Engineer: What surface does this nanobody cover on its target, a CBS domain containing protein from Shewanella?

Target sequence: MPIIIADIMCTRVVTVEMDDRLTVAKDIFEQANFHHLLVLDEYKLEGVLSERDLLRAISPNLGNGAETSKDLETLQKRIHQVMTRNPVTVAPYVSLDVASRTLLEHNIGCLPVLENGDLVGIVTWKDLLRAYCAHNEVNQSEC

Starting nanobody: EVQLVESGGGLVQAGGSLRLSCVASGISVRYRQMAWYRQPPGNERDWVATITVNEIEYADSVKGRFTVSRDNAKNTLYLQMNSLEPEDTATYYCWDFTYKIWGQGTLVTVSS

Structure prediction before any mutation:
């Protein structure tokens, strides 16, 4: 019986707003074990912000002896200025194999899961790999 | 547009039961992390219960008396409240963690 994304996706989705400052994203990533944030405008998924995208956008001098007020100002950029727009998504009832092919074809590490435009989860390449490795363990991701 | 609408509140005597409903629009309750909160008169909102796909957690004060369930066909989250006490008097709210939305609340009054 095929494994579907609803069986393995993380449903405790952490979101931010398009107009939030990068400071918000930085604080979330520092406290969490995940590396992607889903970006909303009201009730609509607008993009994905990776920890890597954040680190590229802020000054490398933050938190070291060379830090200036100009470096601190890089945290004042808005999430929509840095995020990846028009993210590739999947439905909750697609198979593990379809989701895996989608990640590979688009060279991406995570997929927001949408049902009729409603954000219901997120699945990462690690979640997919875990599912392939677990013969009898089909559980919700711990996020 | 996403909306949560609570109903089913009212006046009930201590020891009685009541079932609250939270009807969702614009979202599906099926895969959703949602919660019930309550706000006693003159107090802050208190957590009551959280439901995820796989599990339900309850505040210690309501364990064994309250049950959360959902009906995917009606797109509705329920709170079954048994063995009600006057301390359960509050406005009850449902909450969606994804979009961070409250319902309008439904008042429950438990009399002695």
């Amino acid at each position: 019986m095929p494994i579907i994304i609803a069986d393995i996706m993380c449903t405790r989705v952490v979101t931010v707003e398009m107009d939030d400052r990068l400071t918000v994203a930085k604080d979330i990533f520092e406290q969490a074990n995940f590396h992607h944030l889903l970006v909303l405008d009201e009730y609509k998924l607008e993009g994905v912000l990776s920890e890597r995208d954040l680190l590229r956008a802020i000054s490398p001098n933050l938190g070291n002896g060379a830090e200036t007020s100009k470096d601190l100002e890089t945290l004042q950029k808005r999430i929509h200025q840095v995020m990846t727009r028009n993210p590739v998504t999947v439905a909750p009832y697609v198979s593990l194999d379809v989701a895996s092919r989608t990640l590979l074809e688009h060279n991406i590490g995570c997929l927001p899961v949408l049902e009729n435009g409603d954000l219901v989860g997120i699945v990462t390449w690690k979640d997919l790999l875990r599912a392939y490795c677990a013969h009898n363990e089909v559980n919700q991701s711990e996020c | 547009e996403v909306q949560l609408v609570e109903s089913g509140g009212g006046l009930v005597q201590a020891g009685g039961s009541l079932r609250l409903s939270c009807v969702a629009s614009g979202i599906s309750v099926r895969y959703r992390q949602m919660a019930w909160y309550r706000q006693p008169p003159g107090n802050e909102r208190d957590w009551v219960a959280t439901i995820t796909v796989n599990e339900i957690e309850y505040a210690d004060s309501v364990k064994g008396r309250f049950t959360v369930s959902r009906d995917n066909a009606k797109n509705t989250l329920y709170l079954q409240m048994n063995s009600l006490e006057p301390e359960d008097t509050a406005t009850y709210y449902c909450w969606d963690f994804t979009y961070k939305i409250w319902g309008q609340g439904t008042l429950v009054t438990v009399s002695s």

Analyst: It covers a patch running from target Ala6 to Thr15, the strand around Asp118 to Val120, and nearby Leu40, Tyr43, Pro92 and Gln140. Numbering is sequential along each chain, with no antibody scheme. Every structure and effect here is a computed prediction of the interface, not a measurement.

Engineer: Does the Y99S variant, changed in CDR3, hold onto the target as well as the starting design?

Analyst: No, it is predicted to hold on far less well. Binder Tyr99 rests against target Leu40 and Tyr43 and hydrogen bonds to Asp118 and the Leu119 backbone. With serine, no reliable binding arrangement emerges. Serine keeps a hydroxyl but is probably too short to reach those partners.

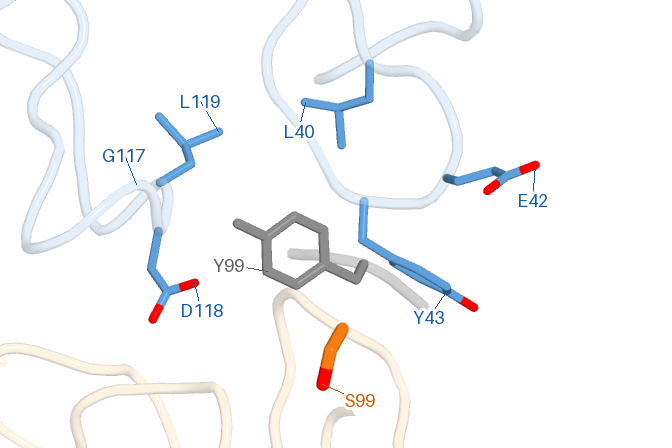
Y99S near target Leu40, Tyr43 and Asp118, with the old side chain gray, the new one orange and target residues blue. The close-ups each come from a single predicted structure, whose polar contacts are dashed; only those that persist from model to model count as bonds in the text.

Engineer: In what direction, if any, would Y99Q move binding?

Analyst: Sharply downward, by prediction, and the nanobody's placement is uncertain. Glutamine is longer than serine and can hydrogen bond, but it lacks the flat ring that tyrosine lays against target Leu40 and Tyr43. The starting design remains the current lead.

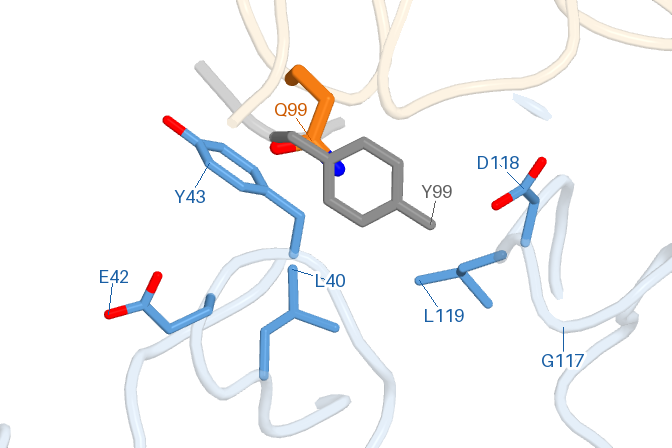
Y99Q beside target Leu40, Tyr43, Asp118 and Leu119.

Engineer: Do E55R in CDR2 and F97Q in CDR3 together make the binder stick better?

Analyst: Yes, they improve predicted binding, and both carry forward into the current lead. Binder Phe97 has no consistent partner, whereas Gln97 lies against target Arg12 and hydrogen bonds to the Val13 backbone. Binder Glu55 gives up a salt bridge to target Arg12, and Arg55 finds no lasting contact.

Elsewhere, binder Tyr31 gains contact with target Glu115, and binder Gln33 touches and hydrogen bonds to target Thr11. Backbone hydrogen bonds from binder Ser28 to target Asp118 and binder Thr98 to target Thr15 disappear. Gln97 may be helping, but neither substitution is tested alone.

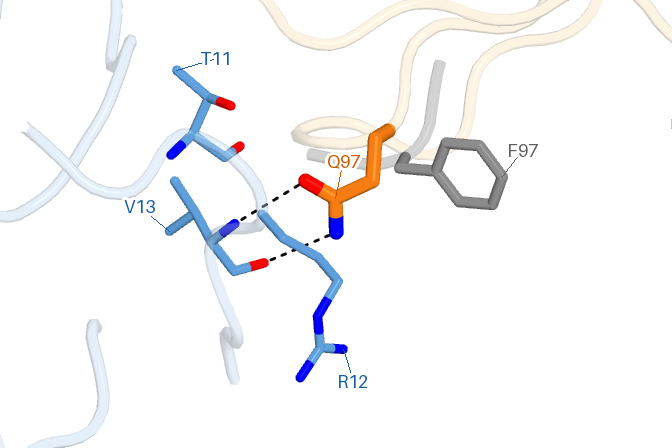
F97Q beside target Thr11, Arg12 and Val13.

Engineer: Does Q33N, in CDR1, leave binding intact?

Analyst: No, it severely impairs modelled binding. Binder Gln33 nestles against target Thr11 and Arg12, hydrogen bonding to the threonine and to the arginine's backbone. Asparagine offers the same amide on a chain one carbon shorter, yet gives no dependable complex, which suggests that reach matters here.

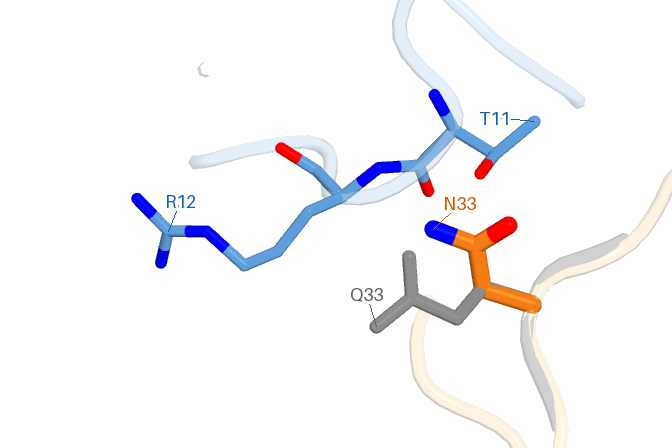
Q33N overlaid on the earlier design's pose, near target Thr11 and Arg12.

Engineer: Does N54R, in CDR2, bring stronger binding than the current lead's?

Analyst: No, predicted binding about matches it, so asparagine stays. Binder Asn54 hydrogen bonds to the backbone of target Asp7 and touches Gln140. Arginine keeps that bond, adds one to the Met9 backbone and leans on Asp7, but leaves Gln140. The gains and losses may cancel.

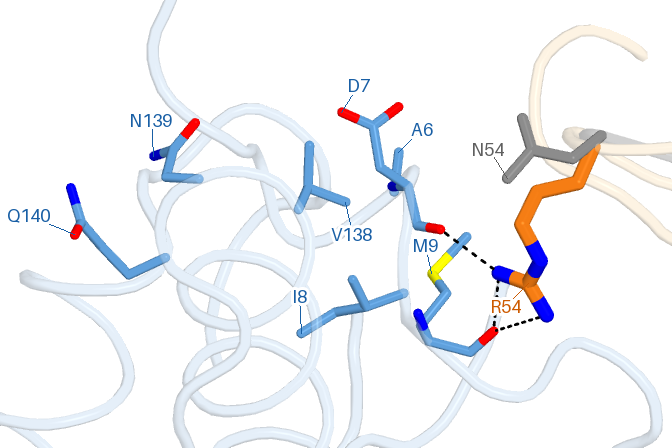
N54R near target Asp7, Met9 and Gln140.

Engineer: Does the Y99V variant still hold on as well as the current lead?

Analyst: No, it is expected to hold on less well. In the current lead, binder Tyr99 contacts target Leu40 and Tyr43 and hydrogen bonds to the backbones of Tyr43 and Leu119. Valine retains only the packing against Tyr43. A small nonpolar side chain seems to do just part of tyrosine's job.

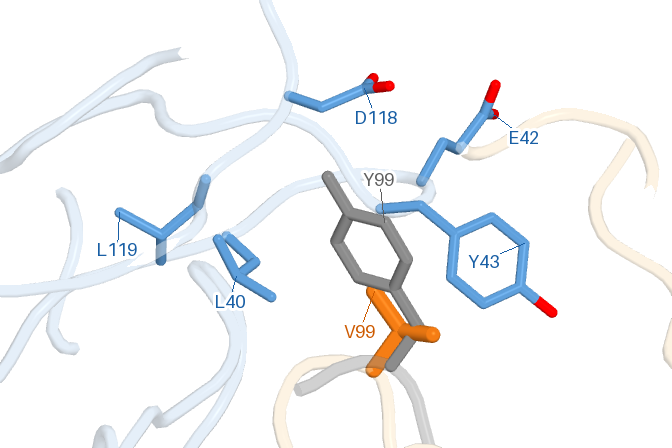
Y99V beside target Leu40, Tyr43 and Leu119.

Engineer: Which way, if any, would Y31K with N54F move binding?

Analyst: Far downward in the prediction. Binder Tyr31, in CDR1, sits among target Ala6, Pro92, Glu115 and Val120, a largely nonpolar patch that may suit lysine poorly. Phenylalanine's side chain at binder position 54 cannot hydrogen bond to the target's Asp7 backbone. The variant has no trustworthy placement, and either substitution could be responsible.

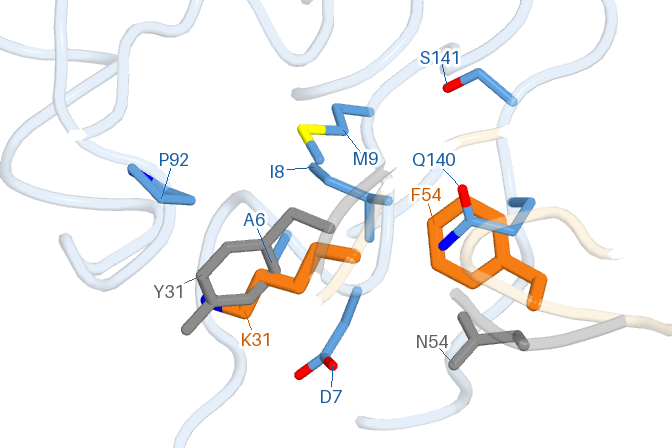
Y31K and N54F overlaid on the earlier design's pose, near target Ala6, Asp7, Pro92 and Gln140.

Engineer: Does R32V, in CDR1, make the binder stick better?

Analyst: No, it makes computed binding much worse, with no clear docking position. Binder Arg32 hydrogen bonds to the backbone of target Leu119. Valine's short, nonpolar side chain has no donor, so it presumably loses that anchor.

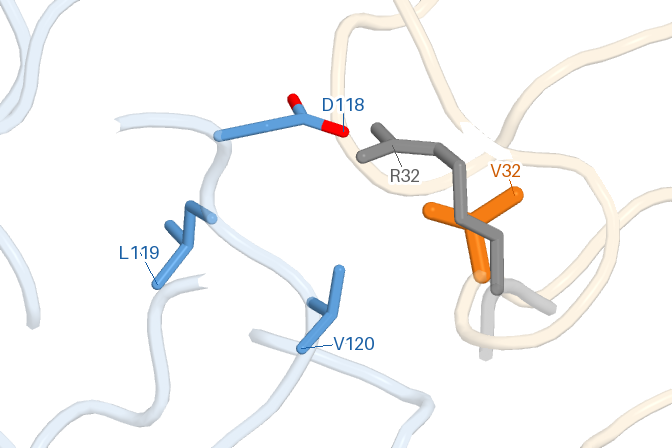
R32V overlaid on the earlier design's pose, beside target Asp118, Leu119 and Val120.

Engineer: And does R32S leave binding intact?

Analyst: No, it too greatly impairs predicted binding and leaves the complex poorly defined. Serine is polar, so polarity alone appears insufficient. Both variants suggest that arginine's length, its charge or both are needed to engage the target's Leu119 backbone, next to acidic Asp118.

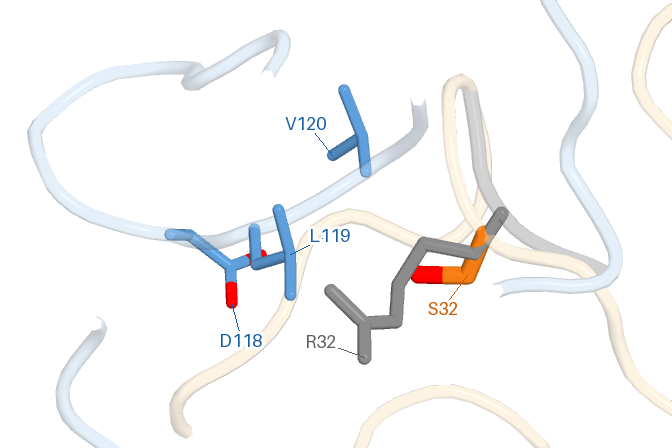
R32S overlaid on the earlier design's pose, beside target Asp118, Leu119 and Val120.

Engineer: Does V53F, in CDR2, bring about stronger binding?

Analyst: No, modelled binding weakens greatly. Binder Val53 fits against target Ala6, while phenylalanine only grazes Ala6 and Asp7. Binder Gln33 also loses its hydrogen bond to the target's Arg12 backbone. The ring may be too bulky to settle here without disturbing its neighbors.

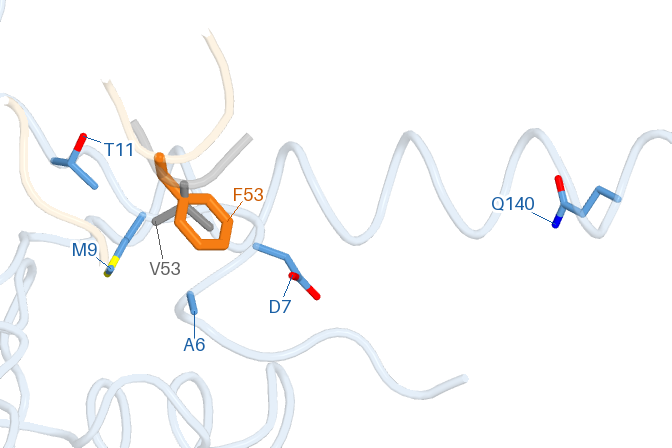
V53F near target Ala6, Asp7 and Thr11.

Engineer: Does the variant with Y31M and V53L hold on as well as the current lead?

Analyst: No, its predicted hold is far weaker, and no convincing arrangement appears. Methionine replaces the ring lying against target Pro92 and Val120, and leucine enlarges the side chain facing target Ala6. Both are nonpolar, so shape may matter beyond greasiness, though their effects cannot be separated.

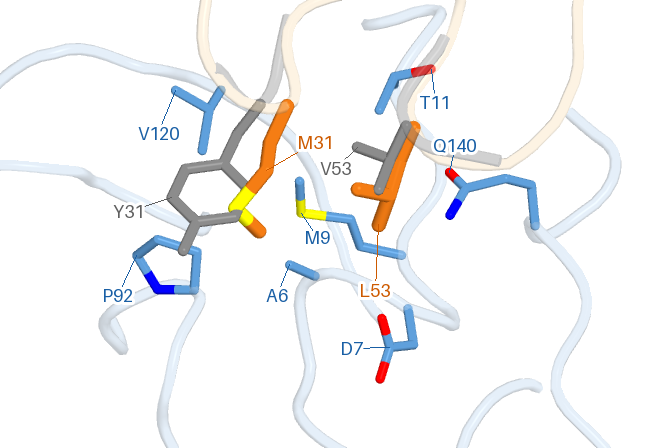
Y31M and V53L overlaid on the earlier design's pose, near target Ala6, Pro92 and Val120.

Engineer: In what direction, if any, would Y31W with Y99P move binding?

Analyst: Steeply downward, as computed, with no reliable placement. Tryptophan keeps an aromatic ring at binder position 31 but needs more room. Proline removes the side chain that spans target Leu40, Tyr43 and Leu119, and it constrains the CDR3 backbone. Because other changes at position 99 are damaging alone, this says little about tryptophan.

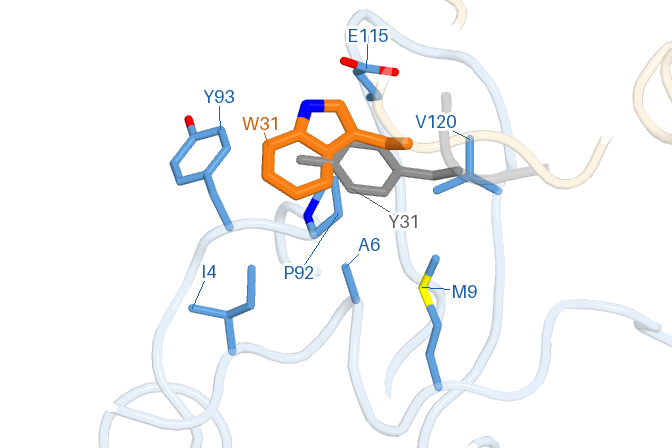
Y31W among target Ala6, Pro92, Glu115 and Val120.

Engineer: Does Y99E help the binder stick?

Analyst: No, expected binding is much worse, and the model cannot place the binder with confidence. Glutamate gives up tyrosine's ring and would put a negative charge near target Leu40 and the acidic Glu42 and Asp118, probably an unfavorable setting.

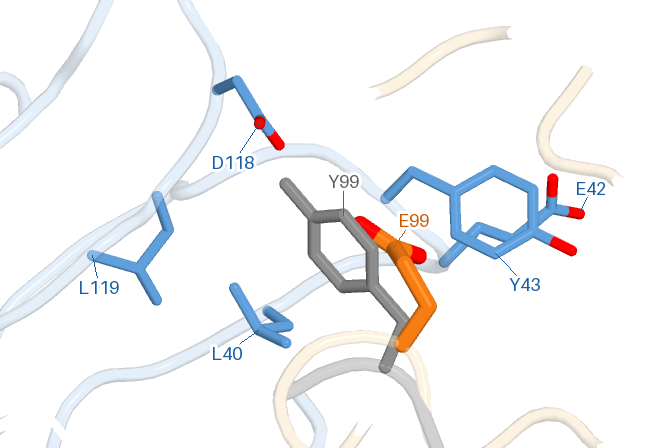
Y99E overlaid on the earlier design's pose, near target Leu40, Glu42, Tyr43 and Asp118.

Engineer: Does N54Q leave binding intact?

Analyst: Yes, and it improves predicted binding, so this variant becomes the current lead. Where binder Asn54 hydrogen bonds to the target's Asp7 backbone, Gln54 bonds to the backbones of Ala6 and Met9, rests on Asp7 and keeps contact with Gln140. Binder Thr52 also comes to touch target Thr11. Arginine reaches Met9 as well without an overall gain, so glutamine's advantage may lie in engaging Ala6 while retaining Gln140.

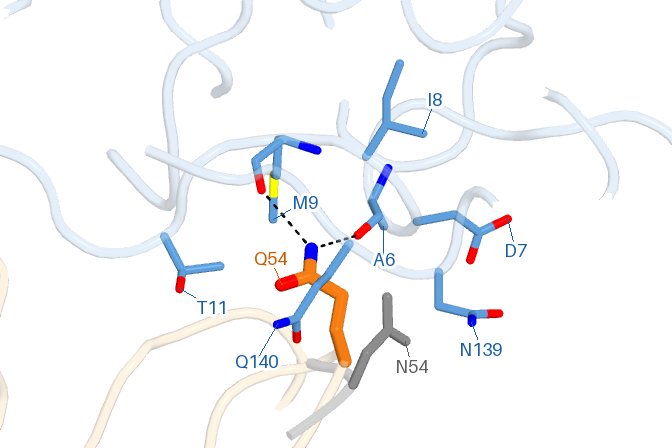
N54Q near target Ala6, Asp7, Met9 and Gln140.

Engineer: Do Y31H and Q97V together bring stronger binding than this new lead's?

Analyst: No, predicted binding weakens severely, leaving no well-defined complex. Histidine offers a smaller, more polar ring to the patch around target Pro92 and Val120. Valine lacks the amide with which binder Gln97 can bond to the target's Val13 backbone. Either loss, or both, could explain it.

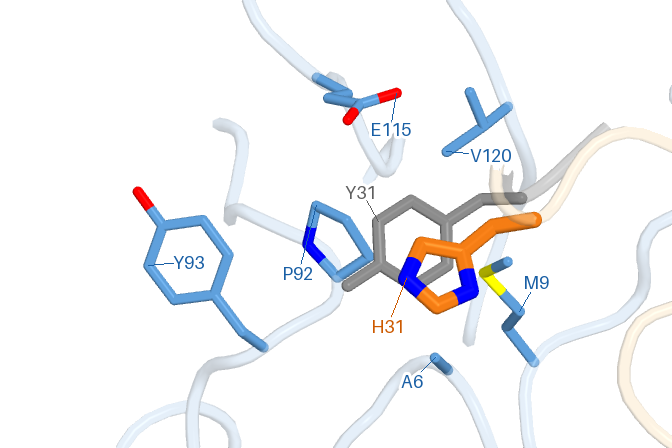
Y31H overlaid on the earlier design's pose, among target Ala6, Pro92, Glu115 and Val120.

Engineer: Does the Y99R variant hold on as well as the current lead?

Analyst: No, it is predicted to hold on far less well. Binder Arg99 trades tyrosine's contacts for packing and a salt bridge with target Asp118, and the nanobody shifts. Binder Arg32 leaves the target's Leu119 backbone, touches Asp118, and forms a salt bridge and a backbone hydrogen bond with Glu115. Binder Val2 loses target Tyr43, and binder Tyr31 loses target Val120. The new charge pairs apparently cannot repay the lost fit.

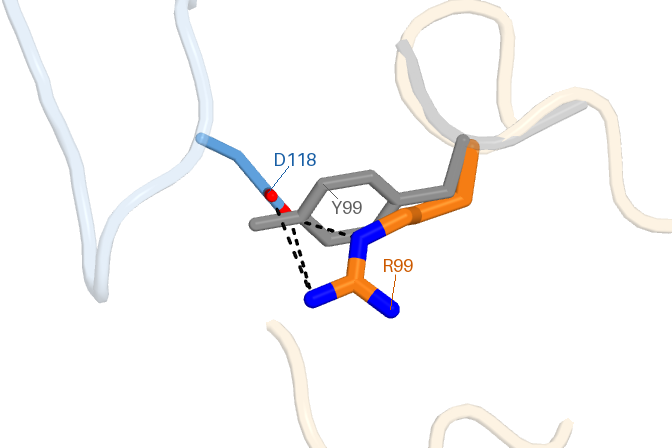
Y99R beside target Asp118, with the old binder overlaid on the new pose.

Engineer: Which design comes out best overall?

Analyst: The one carrying N54Q, E55R and F97Q. It is predicted to bind far better than the starting design, with moderate confidence in its modelled interface.

Final sequence: EVQLVESGGGLVQAGGSLRLSCVASGISVRYRQMAWYRQPPGNERDWVATITVQRIEYADSVKGRFTVSRDNAKNTLYLQMNSLEPEDTATYYCWDQTYKIWGQGTLVTVSS

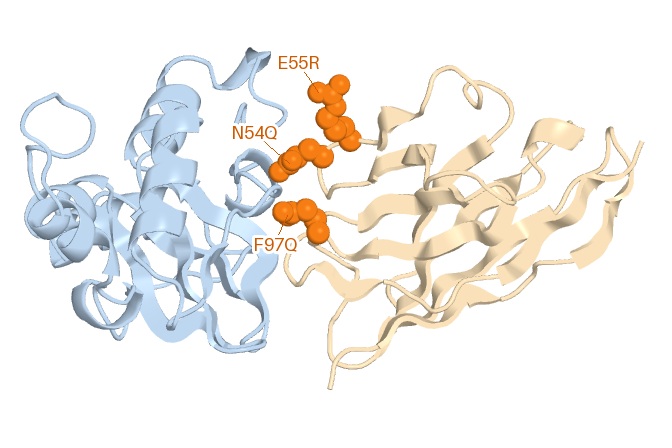
The whole final complex, with the target pale blue, the binder pale orange and the side chains changed by N54Q, E55R and F97Q as orange spheres.

Engineer: So what does this target want from a binder?

Analyst: The predictions favor aromatic packing combined with hydrogen bonds to the target's backbone. Binder position 99 prefers tyrosine, which covers target Leu40 and Tyr43 while bonding to Leu119, and every replacement tried does worse. Binder Tyr31, by target Pro92 and Val120, also looks worth keeping, although it is only ever changed alongside another residue.

For the backbone bonds, they favor polar side chains of suitable reach: binder Arg32 for target Leu119, binder Gln33 for target Arg12, and binder Gln54 for target Ala6 and Met9. Binder Gln97, facing target Val13, fits that pattern, though its benefit is seen only together with E55R. At binder position 53, compact valine is preferred to phenylalanine.

They argue against shortening positions 32 or 33, placing a large ring at 53, or exchanging Tyr99 for a charged residue, even one that gains a salt bridge.